# Editing a Minibinder Against a Cyclophilin-like Protein

The target is a cyclophilin-like domain-containing protein from Bacteroidales.

Target sequence: MRKLIMMICLMLSVFTPAAQAQLKTTDNQNKTNMESNTIKLTVEGGKTFTVTLEDNSSAQVLKEHLAKRNITVEMNDYGDMEKVGSLGISLPRNDRQTTTGPGDIILYLGNNLVIYYDTNSWNFTRIGKVDGVSTRKEMLDLLGGTGKISVTLSLE

Starting binder sequence: SEEDKILKKMEEFFKLQMAIHIAMAKILRKMIKALEEEGAEEEEVQAVMKAYQALKAMLLAYSEMYIQNQKLMAQ

Predicted complex (target, then binder):
Amino acid sequence: MRKLIMMICLMLSVFTPAAQAQLKTTDNQNKTNMESNTIKLTVEGGKTFTVTLEDNSSAQVLKEHLAKRNITVEMNDYGDMEKVGSLGISLPRNDRQTTTGPGDIILYLGNNLVIYYDTNSWNFTRIGKVDGVSTRKEMLDLLGGTGKISVTLSLE
Amino acid sequence: SEEDKILKKMEEFFKLQMAIHIAMAKILRKMIKALEEEGAEEEEVQAVMKAYQALKAMLLAYSEMYIQNQKLMAQ
């Protein structure tokens, strides 16, 4: 019974419109002063590649979270142009009209990670760009092709 | 147990919803490409793109529910 009650409460909370409060950026501490403006993405059973981060509060807060622990995202292909998955945390949103290409890393709705391997235009928050990628094929090769993947974000 | 059976049915439901939304996204992406090739009005393309983004949000909500269901099943 307890597990079902917890699941029902979760379902109600997920479908409730959430006010996206702008997060106060706290200059608090943890490694706000990182050596590089990059992070690593590791595909489970696959490659590790480097992302150069955007200069915004969304990317900075992401780095602060990663300084405490790695984040693993379960991702699906969507629309034959993007891998999408829930971050499990909320980051500040910096949405603007954006045209993506292969290697673009996007924050969607404040709490979802998106890795683009094709072109799309919408109101997105940029997080960063994968180093050394310029084509769909190159980006898909790093991701292990199409199909569900597990990606771990880390500082090192 | 009856609780475990219900959680298993919920797992199958969430997997089905994710699969449906992934399939719909492929259709909508093809529609967007076709409209762009035909030189359709920006409003038409944006209407289909808006639906695409809405379905993406629903997929991500179901993915979160699936993850939480897996945690409950592991207890």

All structures and binding effects described here are computed predictions, not measurements.

## Trial 1: Y52→A

The edit Y52→A, in the binder's second helix, is far inferior by the score to the starting design, which remains the incumbent. The tyrosine lies against target Y78, G79, M81 and E82, and hydrogen-bonds to E82 and the backbone of Y78. With alanine, the binder cannot be placed reliably, perhaps because a methyl group leaves too much of this space empty.

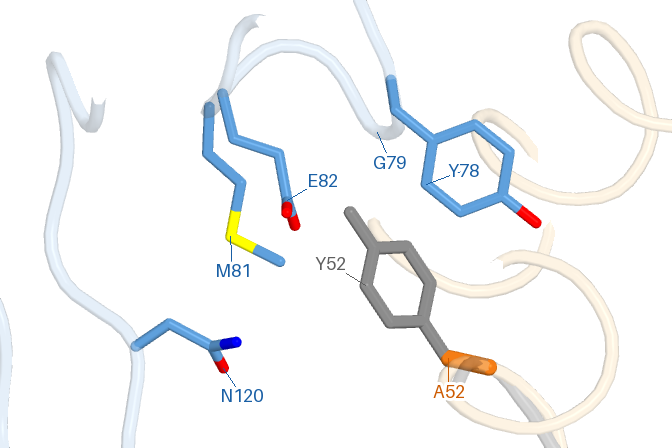
Y52→A laid onto the incumbent's pose, with the old side chain gray, the new one orange, and target Y78, G79, M81, E82 and N120 blue. These views use one predicted model apiece and draw its polar contacts as dashes; the text counts only contacts that most of the models share.

## Trial 2: Y52→L

At the same position, Y52→L scores about level with the incumbent, so tyrosine stays. Leucine gives up the side-chain hydrogen bonds but still meets target Y78 and M81. Taken with the alanine result, this suggests that hydrophobic bulk matters more here than the hydroxyl group.

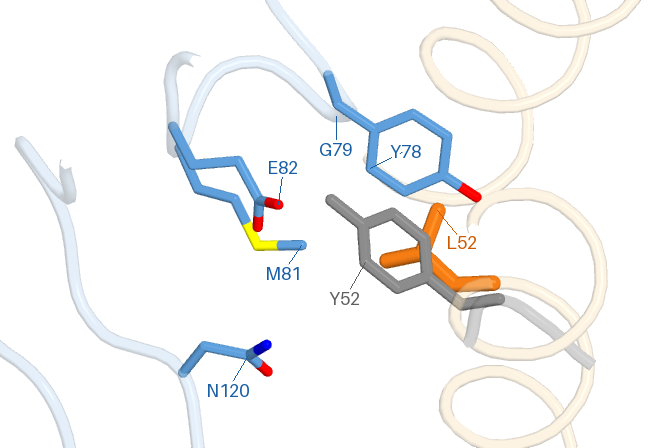
Y52→L beside target Y78, G79, M81 and E82.

## Trial 3: Y62→W

Farther along the second helix, Y62→W is far inferior and is discarded. The tyrosine rests against F15 in a helix of the target, whereas the tryptophan variant has no dependable predicted arrangement. The larger double ring may not fit, though no contacts are available to confirm this.

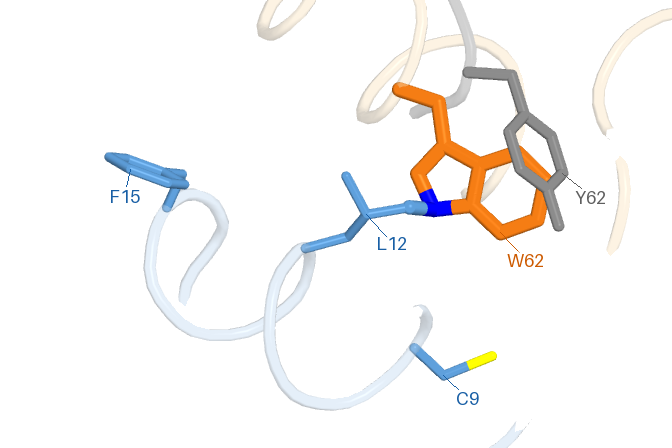
Y62→W near target C9, L12 and F15.

## Trial 4: A25→F

By the score, A25→F in the first helix is far inferior, and alanine is retained. Its methyl group sits directly against target Y78. Phenylalanine leaves the modelled complex uncertain, plausibly because a whole ring is forced into a gap suited to a methyl group.

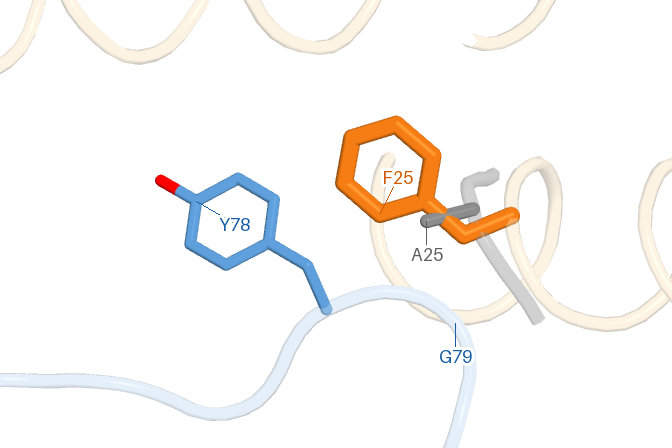
A25→F with target Y78 and G79.

## Trial 5: L55→V

The second-helix edit L55→V is far inferior to the incumbent and is dropped. Binder L55 hydrogen-bonds to target Y78 through its own backbone, and the valine variant yields no trustworthy placement. Valine branches close to the backbone and favors helices less than leucine does, so it may disturb this local geometry.

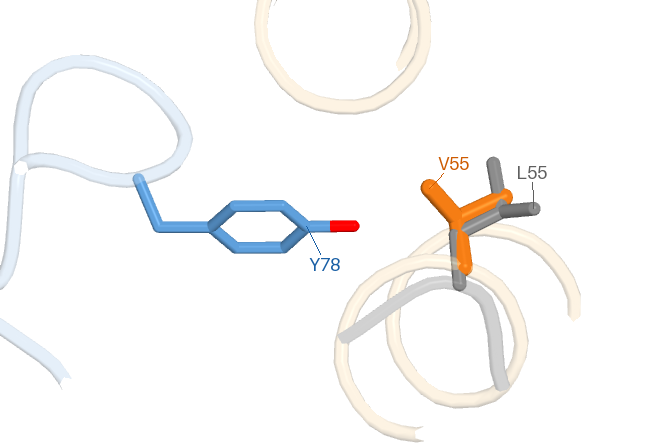
L55→V laid onto the incumbent's pose, next to target Y78.

## Trial 6: L55→N

The edit L55→N is far superior by the score and gives the new incumbent. Where leucine offers only a backbone hydrogen bond, asparagine both packs against target Y78 and bonds to it through its side chain. Two more hydrogen bonds appear, from the backbone of binder Y52 to target Y78 and from binder Q53 to target N120. The likely advantage is the amide, a polar partner for the tyrosine that neither leucine nor valine can supply.

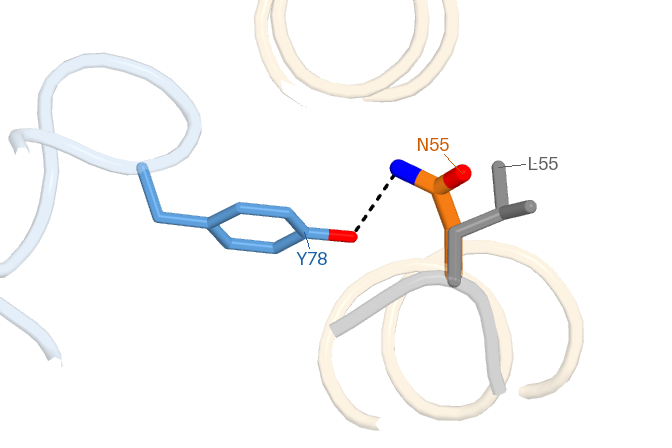
L55→N next to target Y78.

## Trial 7: A25→P

With N55 in place, A25→P is inferior and is not kept. Proline preserves alanine's contact with target Y78 and adds G79, while binder K26 gains a salt bridge to target D80. However, binder I22 leaves target N76, and binder R29 loses its salt bridge to target D118. Proline lacks the backbone NH that a helix relies on, so these changes may reflect a distorted first helix.

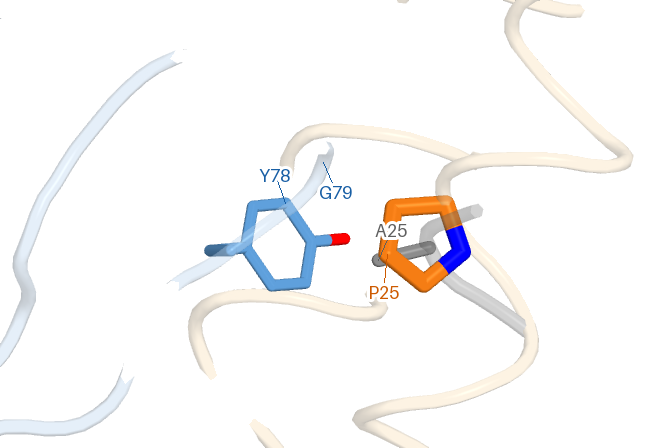
A25→P with target Y78 and G79.

## Trial 8: Q53→N

In the second helix, Q53→N proves inferior by the score, so glutamine remains. Asparagine keeps the backbone hydrogen bond to target Y108 and the contact with W122, but loses the bond to N120 and the packing against F124. Both residues carry an amide, which points to reach as the cause: asparagine is one methylene shorter.

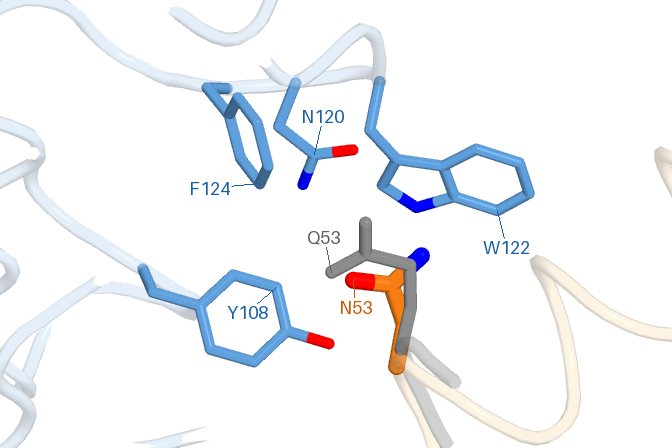
Q53→N among target Y108, N120, W122 and F124.

## Trial 9: R29→S

The first-helix edit R29→S is superior and joins N55 in the incumbent. Arginine hydrogen-bonds to the backbone of target G79, touches M81 and pairs with D118, but it also lies near the positively charged target R136. Serine retains the bond to G79 and nestles against that residue, giving up the other interactions. Relief of charge repulsion and a closer fit to the loop may outweigh those losses.

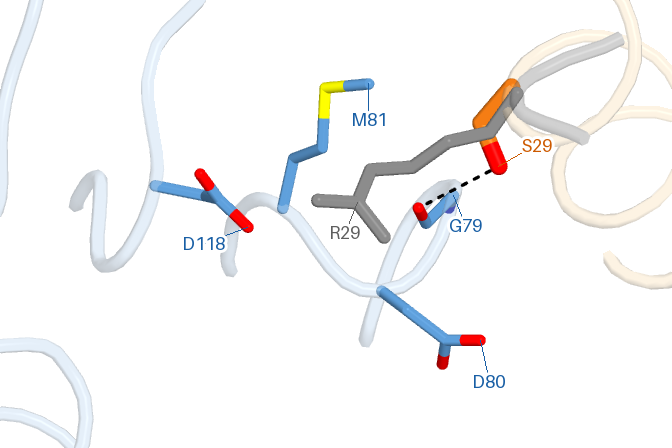
R29→S near target G79, D80, M81 and D118.

## Trial 10: L72→I

Near the end of the second helix, L72→I leaves the score essentially unchanged and is not adopted. Both isomers contact target K3, M6 and M7. The backbone hydrogen bond to K3 disappears, as does the contact between binder M58 and target F15. Keeping the hydrophobic cover appears to be enough here.

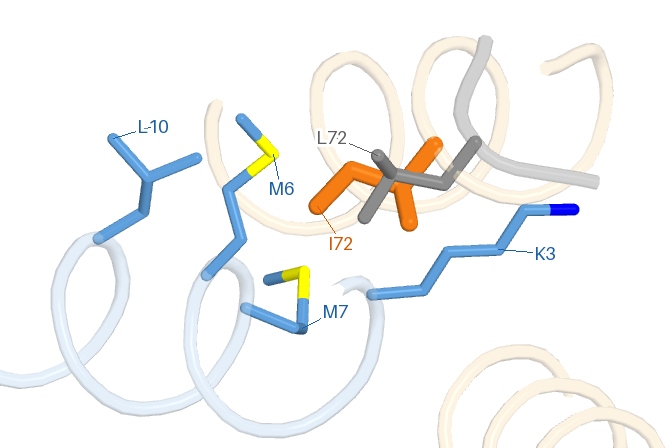
L72→I beside target K3, M6, M7 and L10.

## Trial 11: Q53→N

Applied to the incumbent that now carries S29, Q53→N is again inferior and is set aside. The shorter side chain still reaches target W122 but once more loses N120 and F124. The same result in two backgrounds strengthens the inference that glutamine's length matters.

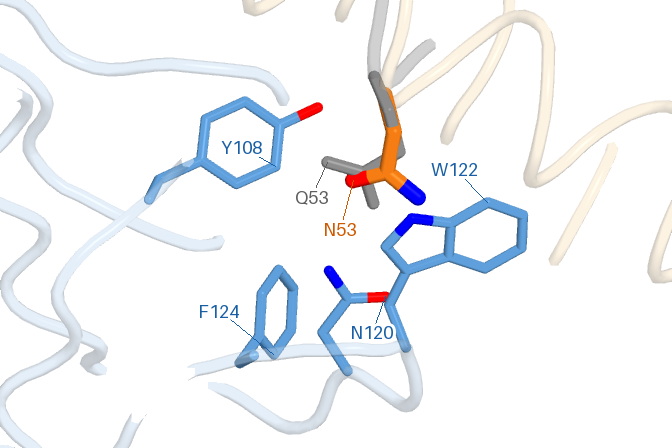
Q53→N with target Y108, N120, W122 and F124.

## Trial 12: I22→T

The score rates I22→T, in the first helix, as inferior, and isoleucine stays. Isoleucine leans on target N76, while the smaller, more polar threonine makes no lasting contact. The second helix also suffers: binder N55 and K56 lose packing against target Y78 and V84, respectively, and binder E64 loses its hydrogen bond to target S86. Isoleucine may therefore help seat both helices on the target's strands.

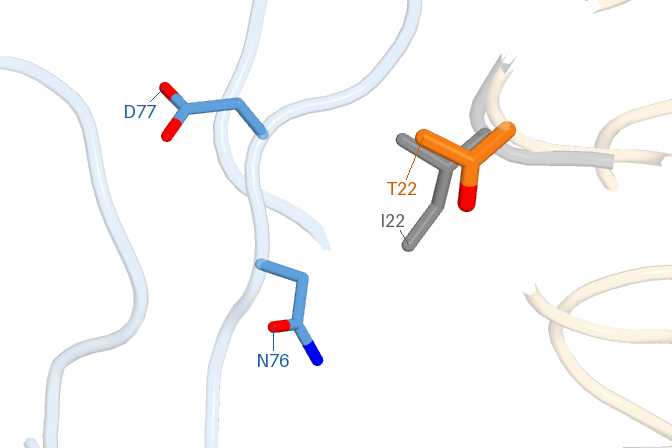
I22→T near target N76 and D77.

## Trial 13: N69→S

Late in the second helix, N69→S is on a par with the incumbent and is not carried forward. Asparagine lies against target M7, which serine only grazes, and binder E3 gains a hydrogen bond to the backbone of target L4. Either these changes offset each other or the original contact contributes little.

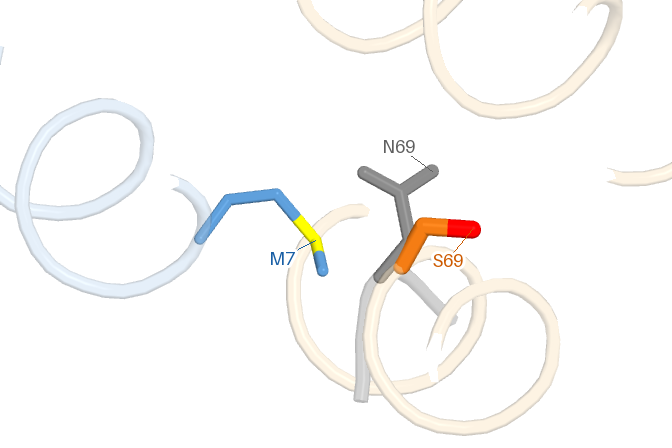
N69→S beside target M7.

## Trial 14: K26→T

The first-helix edit K26→T makes no appreciable difference to the score, so lysine is retained. Lysine only brushes target G79 and D80, and threonine only brushes G79. Despite the nearby aspartate, the positive charge seems to add little to predicted binding.

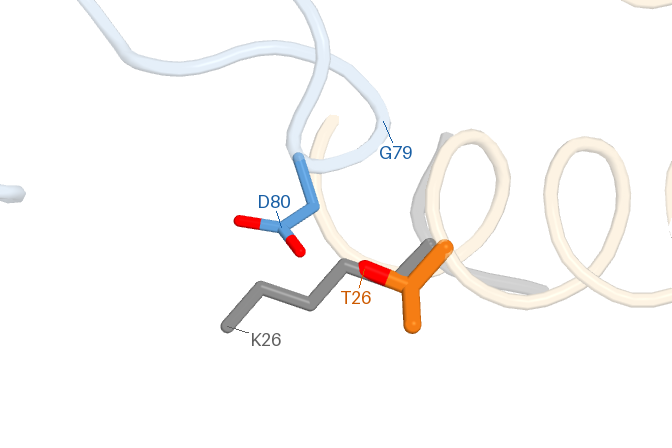
K26→T near target G79 and D80.

## Trial 15: K56→R

In the middle of the second helix, K56→R is far inferior by the score and is rejected. Lysine fits among target Y78, E82, V84 and Y108, forming a salt bridge with E82 and a hydrogen bond to Y116. Arginine keeps both polar links and also reaches target N120 and F124, but it no longer packs against E82, and binder Q53 loses its contact with F124. The broad guanidinium group may crowd the site, although the contacts alone do not explain so large a decline.

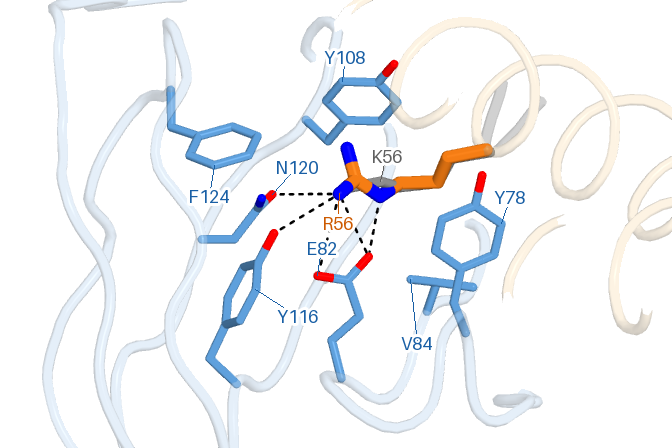
K56→R among target Y78, E82, V84, Y108, Y116, N120 and F124.

## Trial 16: Y62→L

The edit Y62→L scores about even with the incumbent, which keeps its tyrosine. Leucine loses the contact with target F15 and finds no stable replacement, so that contact appears dispensable. The tryptophan result in trial 3 thus more likely reflects excess bulk than a need for tyrosine.

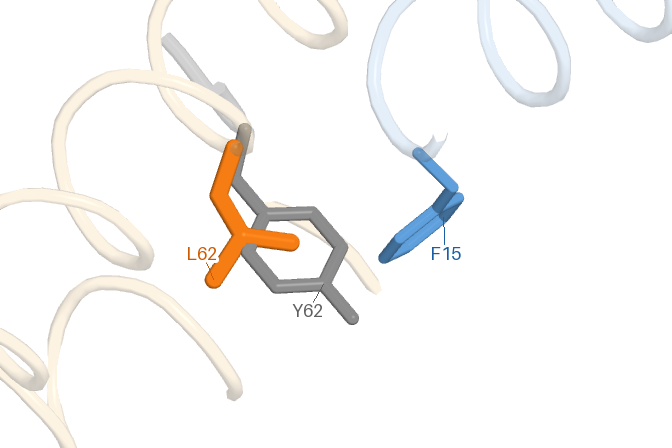
Y62→L beside target F15.

## What the target wants from a binder

The best design carries R29→S/L55→N and is far superior to the start by the score, with a confidently predicted interface.

Final binder sequence: SEEDKILKKMEEFFKLQMAIHIAMAKILSKMIKALEEEGAEEEEVQAVMKAYQANKAMLLAYSEMYIQNQKLMAQ

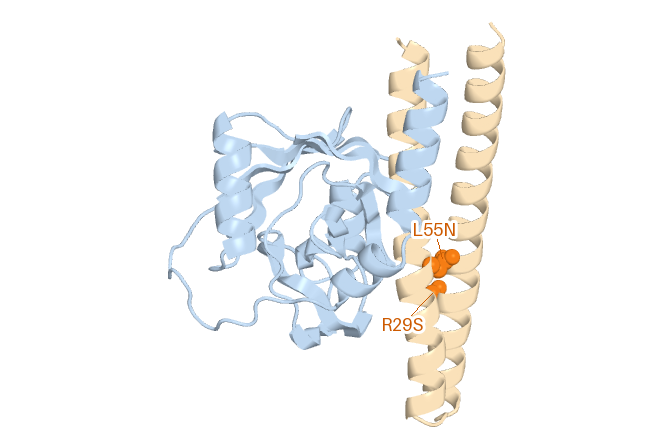
The final complex, with the target pale blue, the binder pale orange, and the side chains from R29→S/L55→N as orange spheres.

The predictions favor a binder that closely surrounds target Y78, with a small alanine at binder position 25, a bulky tyrosine or leucine at 52 and a hydrogen-bonding asparagine at 55. Lysine at 56 pairs with target E82, and glutamine at 53 is long enough to reach target N120 and F124. On the first helix, hydrophobic isoleucine is favored at 22 against target N76, and serine over arginine at 29 against target G79. Binder L60 and E64 also meet the target's strands but are untested.

A second, largely hydrophobic patch covers the target's N-terminal helix. Here binder positions 62, 69 and 72 accept leucine, serine and isoleucine, respectively, with little predicted effect, while the contributions of binder I6, L7, M10, F14 and M65 are untested.

The predictions disfavor shrinking binder positions 22, 52 and 53 to threonine, alanine and asparagine, respectively. They also weigh against phenylalanine or proline at 25, valine at 55, arginine at 56 and tryptophan at 62. Around target Y78, they favor side chains whose length and shape fit the site, since matching charge or polarity alone does not preserve predicted binding.